The target was acylphosphatase from Megamonas.

Target sequence: MTDVKRYKAILTGRVQGVGLRFFTMENASKLGLTGWVKNMADGTVHLEVQGEDSVITEFVNIIKKGNFIINVETFDAEEIPVIEEEKAFIIRN

Starting nanobody (VHH), numbered sequentially along the chain: QVQLQESGGGLVQAGGSLRLSCTTSGFPIFLYRMSWFRQAPGEEREFVGEIGSFRGNTRYADSVKGRFTISRDNAKNTFYLQMNSLKTEDTAVYYCARRKRLGGSDDAEDFDPWGQGTQVTVSS

Modelled complex:
Amino acid sequence: MTDVKRYKAILTGRVQGVGLRFFTMENASKLGLTGWVKNMADGTVHLEVQGEDSVITEFVNIIKKGNFIINVETFDAEEIPVIEEEKAFIIRN
Amino acid sequence: QVQLQESGGGLVQAGGSLRLSCTTSGFPIFLYRMSWFRQAPGEEREFVGEIGSFRGNTRYADSVKGRFTISRDNAKNTFYLQMNSLKTEDTAVYYCARRKRLGGSDDAEDFDPWGQGTQVTVSS
Repeated sequence: MTDVKRYKAILTGRVQGVGLRFFTMENASKLGLTGWVKNMADGTVHLEVQGEDSVITEFVNIIKKGNFIINVETFDAEEIPVIEEEKAFIIRN
Repeated sequence: QVQLQESGGGLVQAGGSLRLSCTTSGFPIFLYRMSWFRQAPGEEREFVGEIGSFRGNTRYADSVKGRFTISRDNAKNTFYLQMNSLKTEDTAVYYCARRKRLGGSDDAEDFDPWGQGTQVTVSS
């Protein structure tokens, strides 16, 4: 198996109430990544994403690009331990 | 291997300017908050400022705010510290560092890896 990594990240900007969680889940699922995304009370969006580093890089570029409504101003990441046998990317509430 | 290397230090007169560079390798810089610290002889490392990963909100220590500016060039895996209106108290070894732990702490323990440092000496 190639190098699997996991990151947690905090997203700021126009990130809540704009469909970012569904956008994130859809793109992560298409790319075979696992993890979760959640709106936070402070107006940020937190996520964890796991997969091959090159695929995560593609995913992050999609998120940073956003769309007409979604505008991610910062995406700050921390590498964290891999979670074995995670099977999906989900939205957490 | 993850590496950071500072350059651009030197001797400058008070009131002058100097630009430091931090060149990185071995990690995707555009994912991370990146920071500058400095250390005068006999002192602990002091947070100078940091820049966010994407569009780059910056934050600075009060002692340098308005005089120092951090920027990044993700295509070159490099970020910069532009130092203007330098004072003798700015004399220190300057380090770049990657934030490893998300949060608000500016303690050195929340950063890894570090560069080797570059000396800045401001003469009166």

All structures and effects on binding described here came from computational prediction, and none from laboratory measurement.

## Candidate 1: G52R/S53Y/F54D

G52R/S53Y/F54D, in CDR2, made predicted binding far weaker. In the starting design, binder S53 hydrogen-bonded to target D76 and the backbone of F75, while binder F54 lay against target K64 and V72. The mutant could not be placed reliably on the target. Adding bulk at two positions while replacing a hydrophobic ring with a charge plausibly spoiled the loop's fit. The starting design remained the template, the best design so far and the basis for the next mutations.

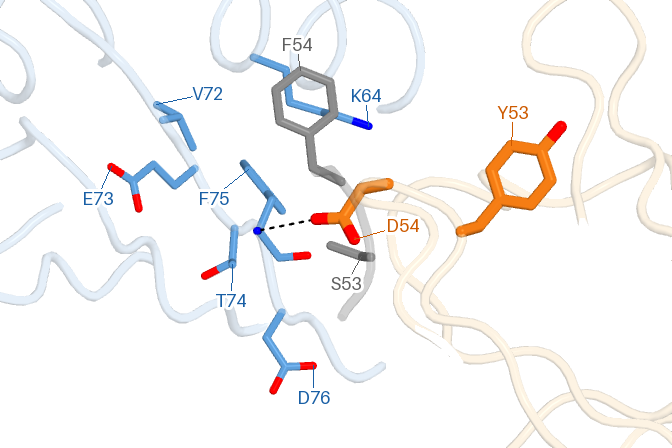
F54D and S53Y are shown with old side chains in gray, new ones in orange and target residues, including K64, V72 and D76, in blue. Dashes in these pictures mark polar contacts in a single prediction; a bond that most other predictions lack is treated as absent in the text.

## Candidate 2: Y32F/K100A

The predicted outcome of Y32F/K100A for engagement of the target was an improvement. In CDR1, Y32 had rested on target A77, whereas F32 also reached Y7 and E78, suggesting that the ring settled better without its hydroxyl. CDR3 position 100 only grazed target E78 as either lysine or alanine. Elsewhere, binder R98 gained a salt bridge to target E79, and binder P28 and F30 met the target helix at D53 and N61. Both mutations entered the template.

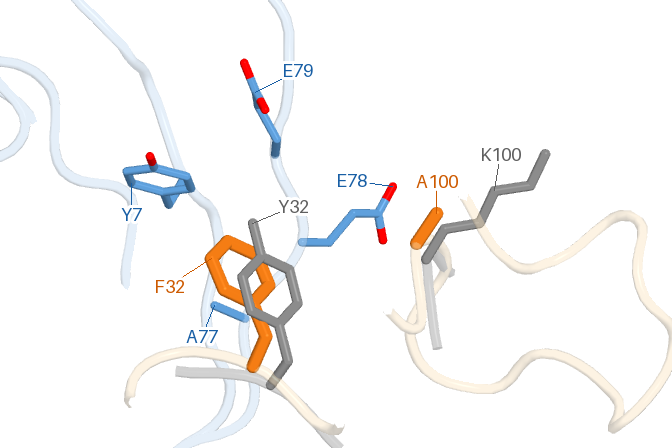
Y32F and K100A are shown with target Y7, A77, E78 and E79.

## Candidate 3: P28L/L102N

As a result of P28L/L102N, predicted affinity was neither clearly gained nor lost. CDR1 position 28 moved from target D53 to T57. In CDR3, L102 had covered target I10 and D76 through E78. Asparagine gave up I10 and A77 but added hydrogen bonds to E78 and the backbone of D76, so polar bonding may have offset the lost nonpolar contact. The template was unchanged.

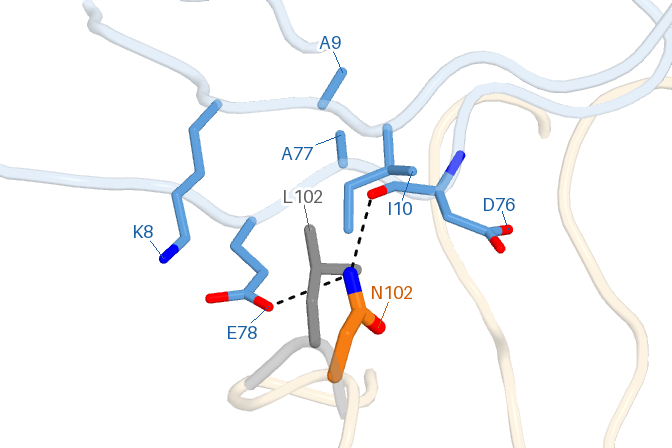
L102N is shown beside target K8 to I10 and D76 to E78.

## Candidate 4: F54L/L102I

By the model's reckoning, the F54L/L102I variant was a weaker binder than the template, and it was dropped. Binder F54 had spanned the target's helix (V60, K64) and strand (V72, T74, F75), but the smaller leucine kept only K64 and F75. Binder I102 preserved the contacts of L102 and added target K8. This pointed to the missing ring as the likelier cause.

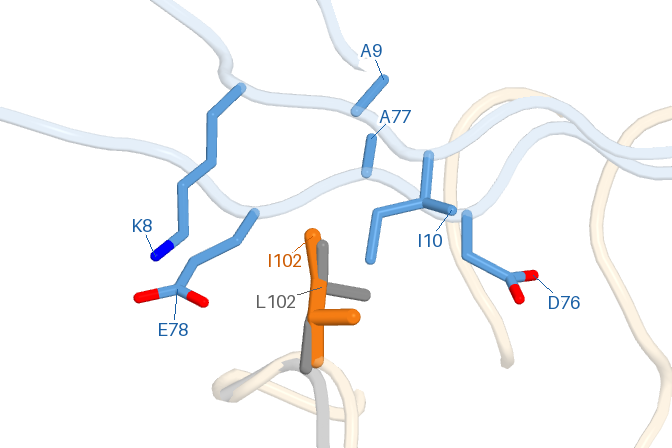
L102I is shown with target K8, I10 and D76 to E78.

## Candidate 5: F32T/N57Q

F32T/N57Q made modelled binding weaker and was not retained. Binder T32 still touched target A77 but no longer reached Y7 or E78, and CDR1 also lost contact with target D53 and N61. CDR2 position 57 merely brushed target T74 before and after. Threonine was probably too short to fill the space the ring had occupied.

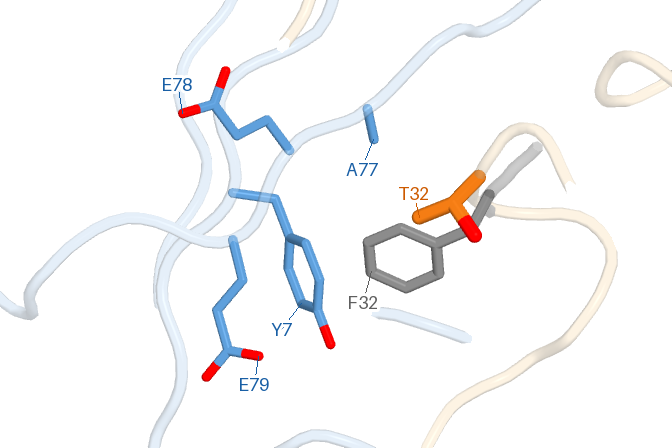
F32T is shown near target Y7, A77 and E78.

## Candidate 6: L31T/L102I

For L31T/L102I, the computed outcome was improved engagement. In CDR1, T31 kept the contact with target V60 and the main-chain hydrogen bond to A77, while exchanging Y7 for F75. Binder I102 held target D76 through E78 but lost I10. Binder S53 gained contact with target F75 and a hydrogen bond to the D76 backbone, so a closer fit along that strand may have outweighed lost helix contacts. Both mutations were carried forward, their separate effects unresolved.

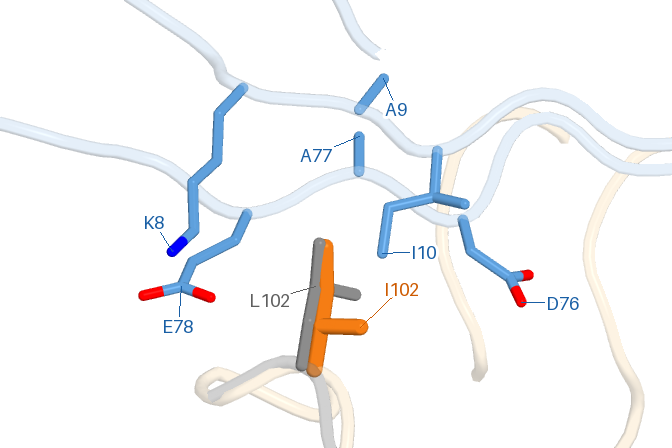
L102I is shown alongside target I10, D76, A77 and E78.

## Candidate 7: F54I/I102N

With F54I/I102N, much predicted affinity was lost. Binder I54 retained target K64 and V72 through F75 but fell short of V60 and I63 on the helix. Binder N102 again traded nonpolar contact for hydrogen bonds to target D76 and E78. Since asparagine had been tolerated in candidate 3, the shortened reach at position 54 seemed the larger problem. The template stood.

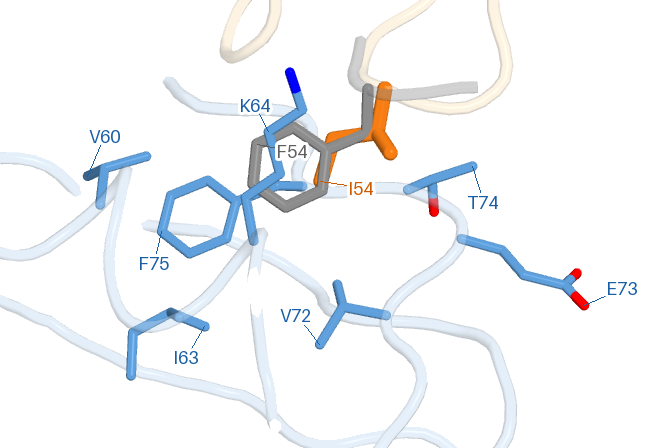
F54I is shown among target V60, I63, K64 and V72 to F75.

## Candidate 8: F30Y/T31S/F54L

The model rated F30Y/T31S/F54L a far weaker binder than the template, and it was discarded. Binder F30 had leaned on target K64, binder T31 on target V60 and F75, and binder F54 on all of these. No dependable arrangement emerged for the mutant. Each mutation added polarity or removed carbon around the same largely hydrophobic patch, which may have undermined it.

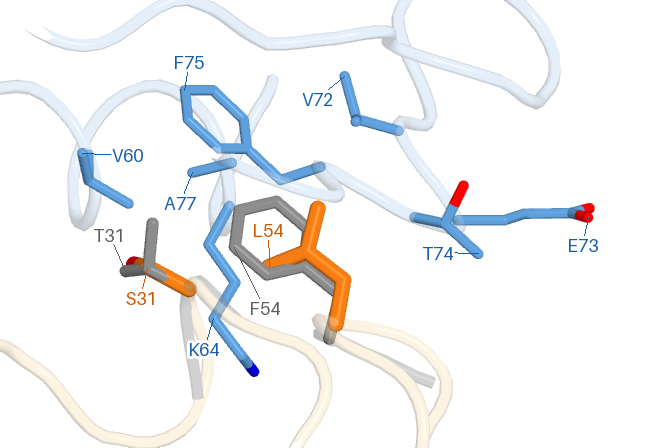
F54L and T31S, with the variant laid onto the template's pose, are shown near target V60, K64, F75 and A77.

## Candidate 9: F32Y/D107S

F32Y/D107S made predicted binding much weaker, leaving the template as it was. Binder F32 had sat against target Y7 and A77, while D107 in CDR3 had no persistent contact. The mutant's position on the target was uncertain. A penalty for burying the restored hydroxyl would agree with candidate 2, although an indirect effect of D107S could not be excluded.

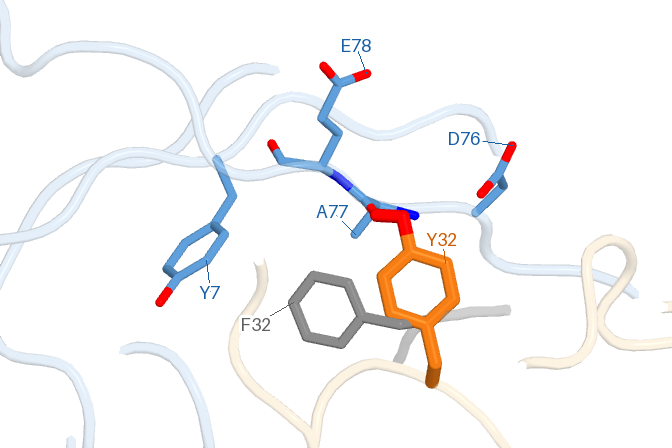
F32Y is shown with target Y7 and D76 to E78.

## Candidate 10: T31L/G52A

The modelled outcome of T31L/G52A was a loss of engagement, and neither mutation was kept. Binder L31 touched target V60 and F75 and bonded to the A77 backbone, just as threonine had. Binder position 52 made no lasting contact in either form, and binder F30 regained target V60. These contacts did not explain the loss.

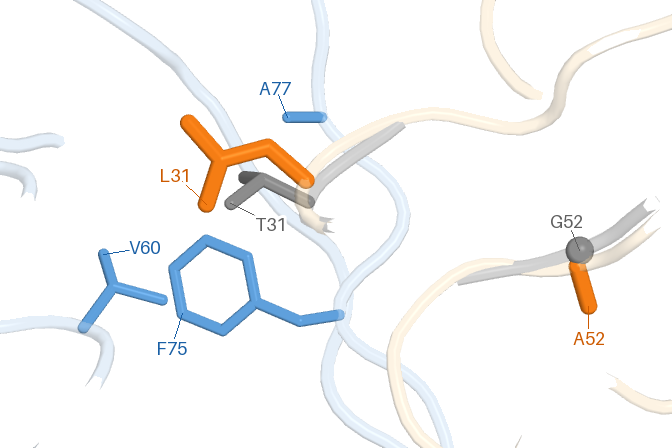
T31L and G52A are shown with target V60, F75 and A77.

## Candidate 11: F30I/T31L/E109S

As a result of F30I/T31L/E109S, predicted affinity was gained. Whereas binder F30 had touched target K64, I30 lay along the helix at T57, V60 and N61. Binder L31 lost the main-chain bond to target A77 but nestled among Y7, I56, V60, F75 and A77, and binder P28 picked up target Y7 and D53. CDR3 position 109 stayed out of steady contact.

T31L had just appeared in a losing candidate, so its value probably depended on the accompanying mutations. A smaller neighbour at position 30 may have let leucine sit deeper between helix and sheet. All three mutations joined the template.

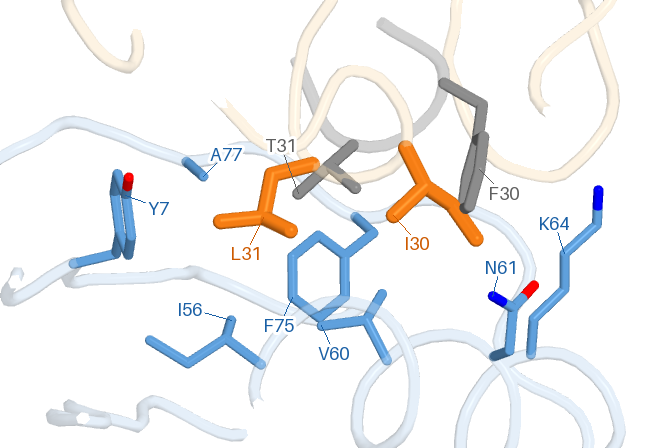
T31L and F30I are shown with target Y7, I56, V60, N61, K64 and F75.

## Candidate 12: P28A/F54Y/I102V

By the model's reckoning, P28A/F54Y/I102V bound far more weakly than the template, and it was set aside. Binder A28 lost proline's close fit against target Y7 and D53, and binder V102 no longer reached target K8 and A9. The more polar Y54 of the binder withdrew from target V60, I63 and F75. Nonpolar contact thus thinned in every binding loop, and no single mutation could be blamed.

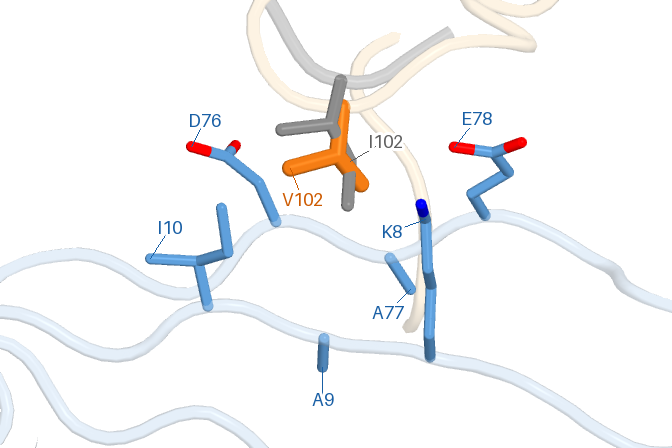
I102V is shown beside target K8 to I10 and D76 to E78.

## Candidate 13: R33L/F54L/R55Q

R33L/F54L/R55Q made computed binding far weaker and was not adopted. In CDR1, L33 touched target D76 but could not replace arginine's salt bridge, and in CDR2, Q55 let go of target E73. Binder L54 lost the hydrophobic target residues V60, I63, V72 and F75. Removing positive charges opposite an acidic strand probably compounded the loss of the ring.

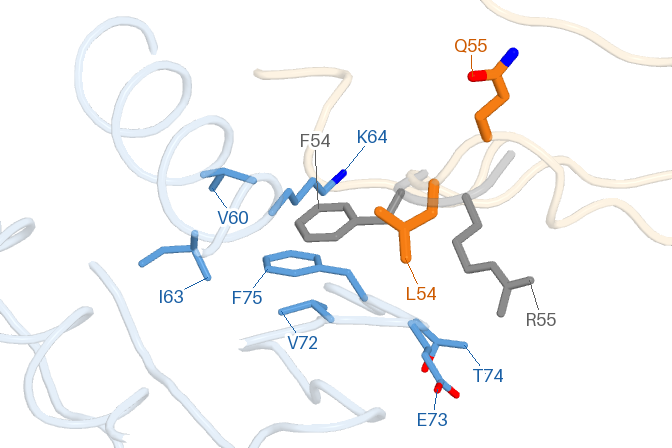
F54L and R55Q are shown with target V60, I63, K64 and V72 to F75.

## Candidate 14: F54Y/R55K

The predicted outcome of F54Y/R55K was a loss of engagement, so the template stayed. Binder K55 touched target E73 as arginine had. Binder Y54 formed a hydrogen bond to the backbone of target K64 and kept V72 and F75, but lost V60 and I63. The new bond apparently did not repay the hydrophobic contact given up, though R55K may also have contributed.

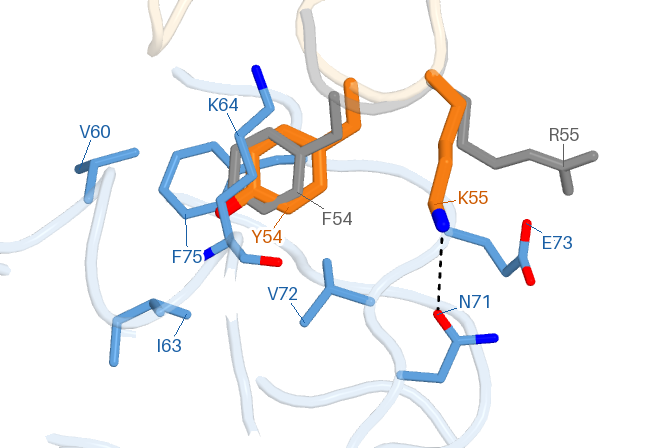
F54Y and R55K are shown near target V60, I63, K64, V72 and E73.

## Candidate 15: A100H/I102M

With A100H/I102M, modelled affinity was lost, and the pair was left behind. Binder H100 only skimmed target E78, binder M102 reproduced the contacts of isoleucine, and binder G103 gained a backbone hydrogen bond to target D76. The contacts offered no clear cause, although ordering a flexible methionine or accommodating a larger residue at position 100 could have carried a cost.

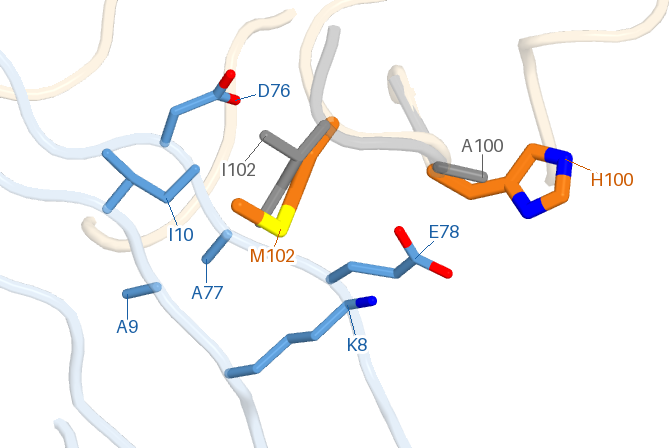
I102M and A100H are shown with target K8 to I10 and D76 to E78.

## Candidate 16: I30F/A100K

The model judged I30F/A100K, which restored two starting residues, a far weaker binder than the template. Binder F30 kept target V60 but exchanged T57 and N61 for K64. Binder P28 and L31 both lost target Y7, although the main-chain bond to target A77 returned. Binder K100 scarcely met target E78, despite their opposite charges. The bulky ring probably shifted CDR1 away from its better seat, and neither reversion was kept.

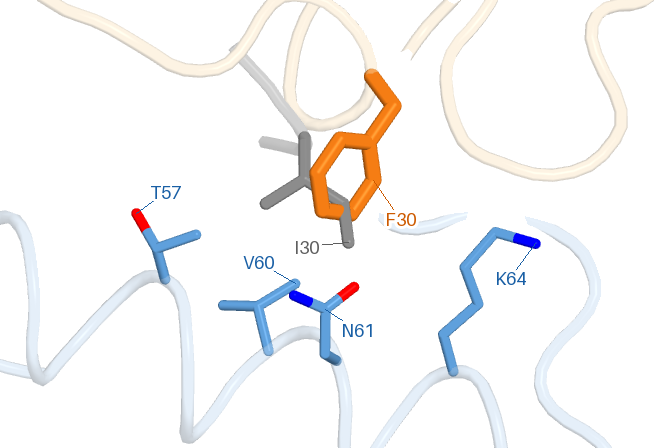
I30F is shown with target T57, V60, N61 and K64.

## Candidate 17: I30Y/F54W/R55K

I30Y/F54W/R55K made expected binding much weaker, and the template was retained. Binder Y30 replaced isoleucine's fit along the helix with a hydrogen bond to target N61, and CDR1 again lost target Y7 and D53. Binder W54 kept the contacts of phenylalanine and bonded to the backbone of target V72, while binder K55 stayed on target E73. The resemblance to candidate 16 implicated the ring at position 30, without showing that tryptophan was harmless.

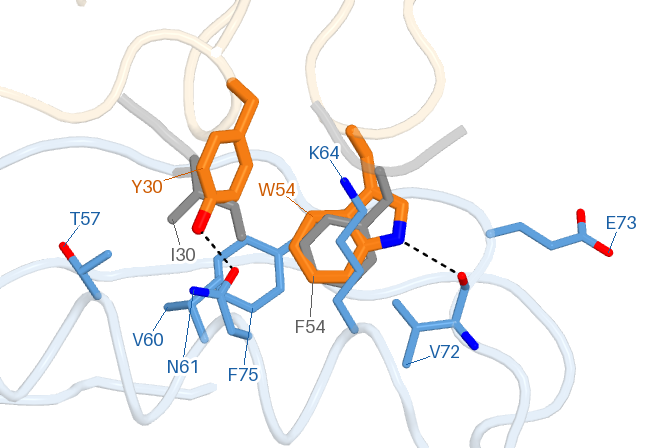
F54W and I30Y are shown with target T57, V60, N61, V72 and F75.

## Candidate 18: P28M/I102D

For P28M/I102D, the computed outcome was a large loss of engagement. Binder D102 kept only its backbone hydrogen bond to target E78, plausibly because its carboxylate was repelled by target D76 and E78 and was ill suited to I10. Binder M28 left target Y7 and D53 for T57, while binder I30 slipped off target T57, V60 and N61. Either disruption could have mattered, and the candidate was dropped.

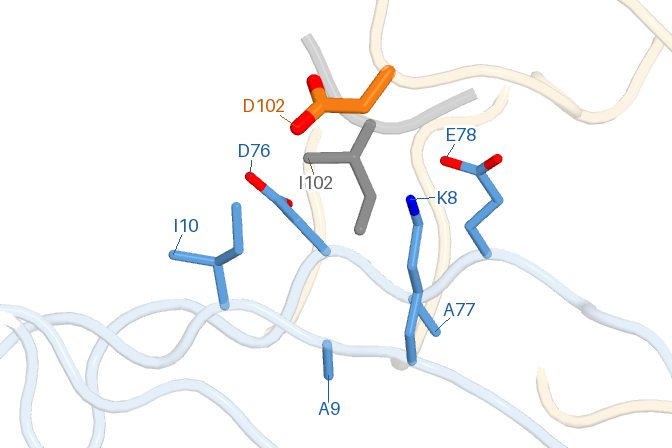
I102D is shown near target K8, I10, D76 and E78.

## Candidate 19: I29F/L31M

As a result of I29F/L31M, predicted affinity was gained, and both mutations were kept. Binder M31 met the same target residues as leucine (Y7, I56, V60, F75 and A77), and binder position 29 had no stable contact before or after. Binder P28 added target I56, and binder R55 gained a main-chain hydrogen bond to target E73, while binder I30 lost target T57. A subtle reseating of CDR1 was possible, but the contacts did not reveal which mutation helped.

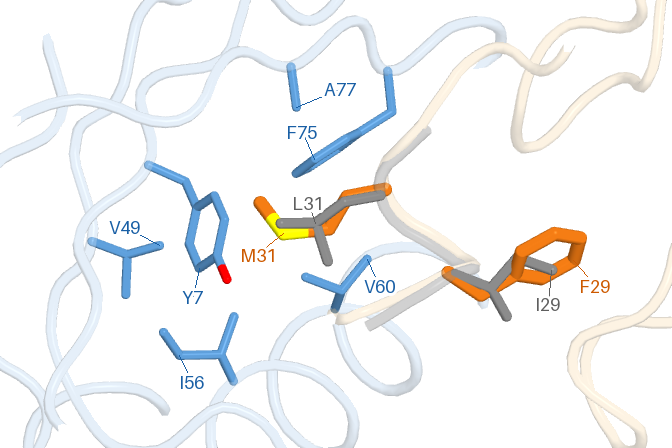
L31M and I29F are shown with target Y7, V49, I56, V60, F75 and A77.

## The resulting design

Candidate 19 was the best design overall, with a confidently modelled interface and far better predicted binding than the start. It carried I29F/F30I/L31M/Y32F/K100A/L102I/E109S.

Final sequence: QVQLQESGGGLVQAGGSLRLSCTTSGFPFIMFRMSWFRQAPGEEREFVGEIGSFRGNTRYADSVKGRFTISRDNAKNTFYLQMNSLKTEDTAVYYCARRARIGGSDDASDFDPWGQGTQVTVSS

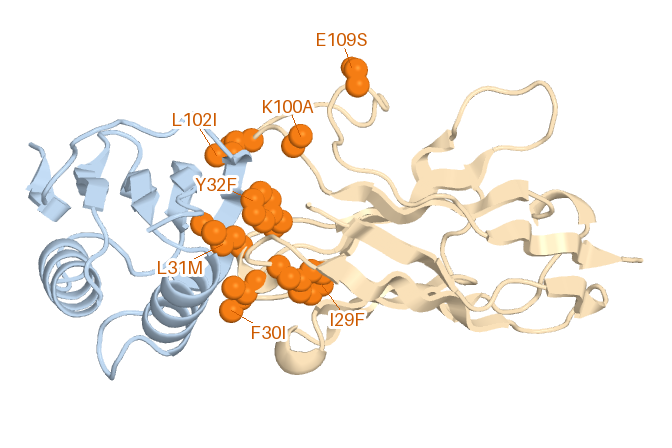
The final complex is shown with the target in pale blue, the binder in pale orange and the side chains that differ from the start as orange spheres.

Because mutations always came in groups, the preferences of individual positions remained inferences. Overall, the predictions favored hydrophobic side chains between the target's helix and sheet. In binder CDR1, this meant proline at 28, isoleucine at 30 along the helix, methionine or leucine beside it at 31, and phenylalanine at 32 against target Y7 and A77. In CDR2, they favored phenylalanine at 54, bridging target V60 and I63 to V72 and F75. Every candidate that replaced it fared worse.

Along the target's acidic strand, the favored design paired binder R33, R55 and R98 with target D76, E73 and E79, respectively. Binder I102 lay across target K8 to I10 and D76 to E78, with a backbone hydrogen bond to E78.

The predictions argued against shrinking or hydroxylating the binder's rings at 32 and 54, returning an aromatic residue to 30, placing an acid at 102, or removing the positive charges facing the strand. An added hydrogen bond seldom made up for lost hydrophobic fit.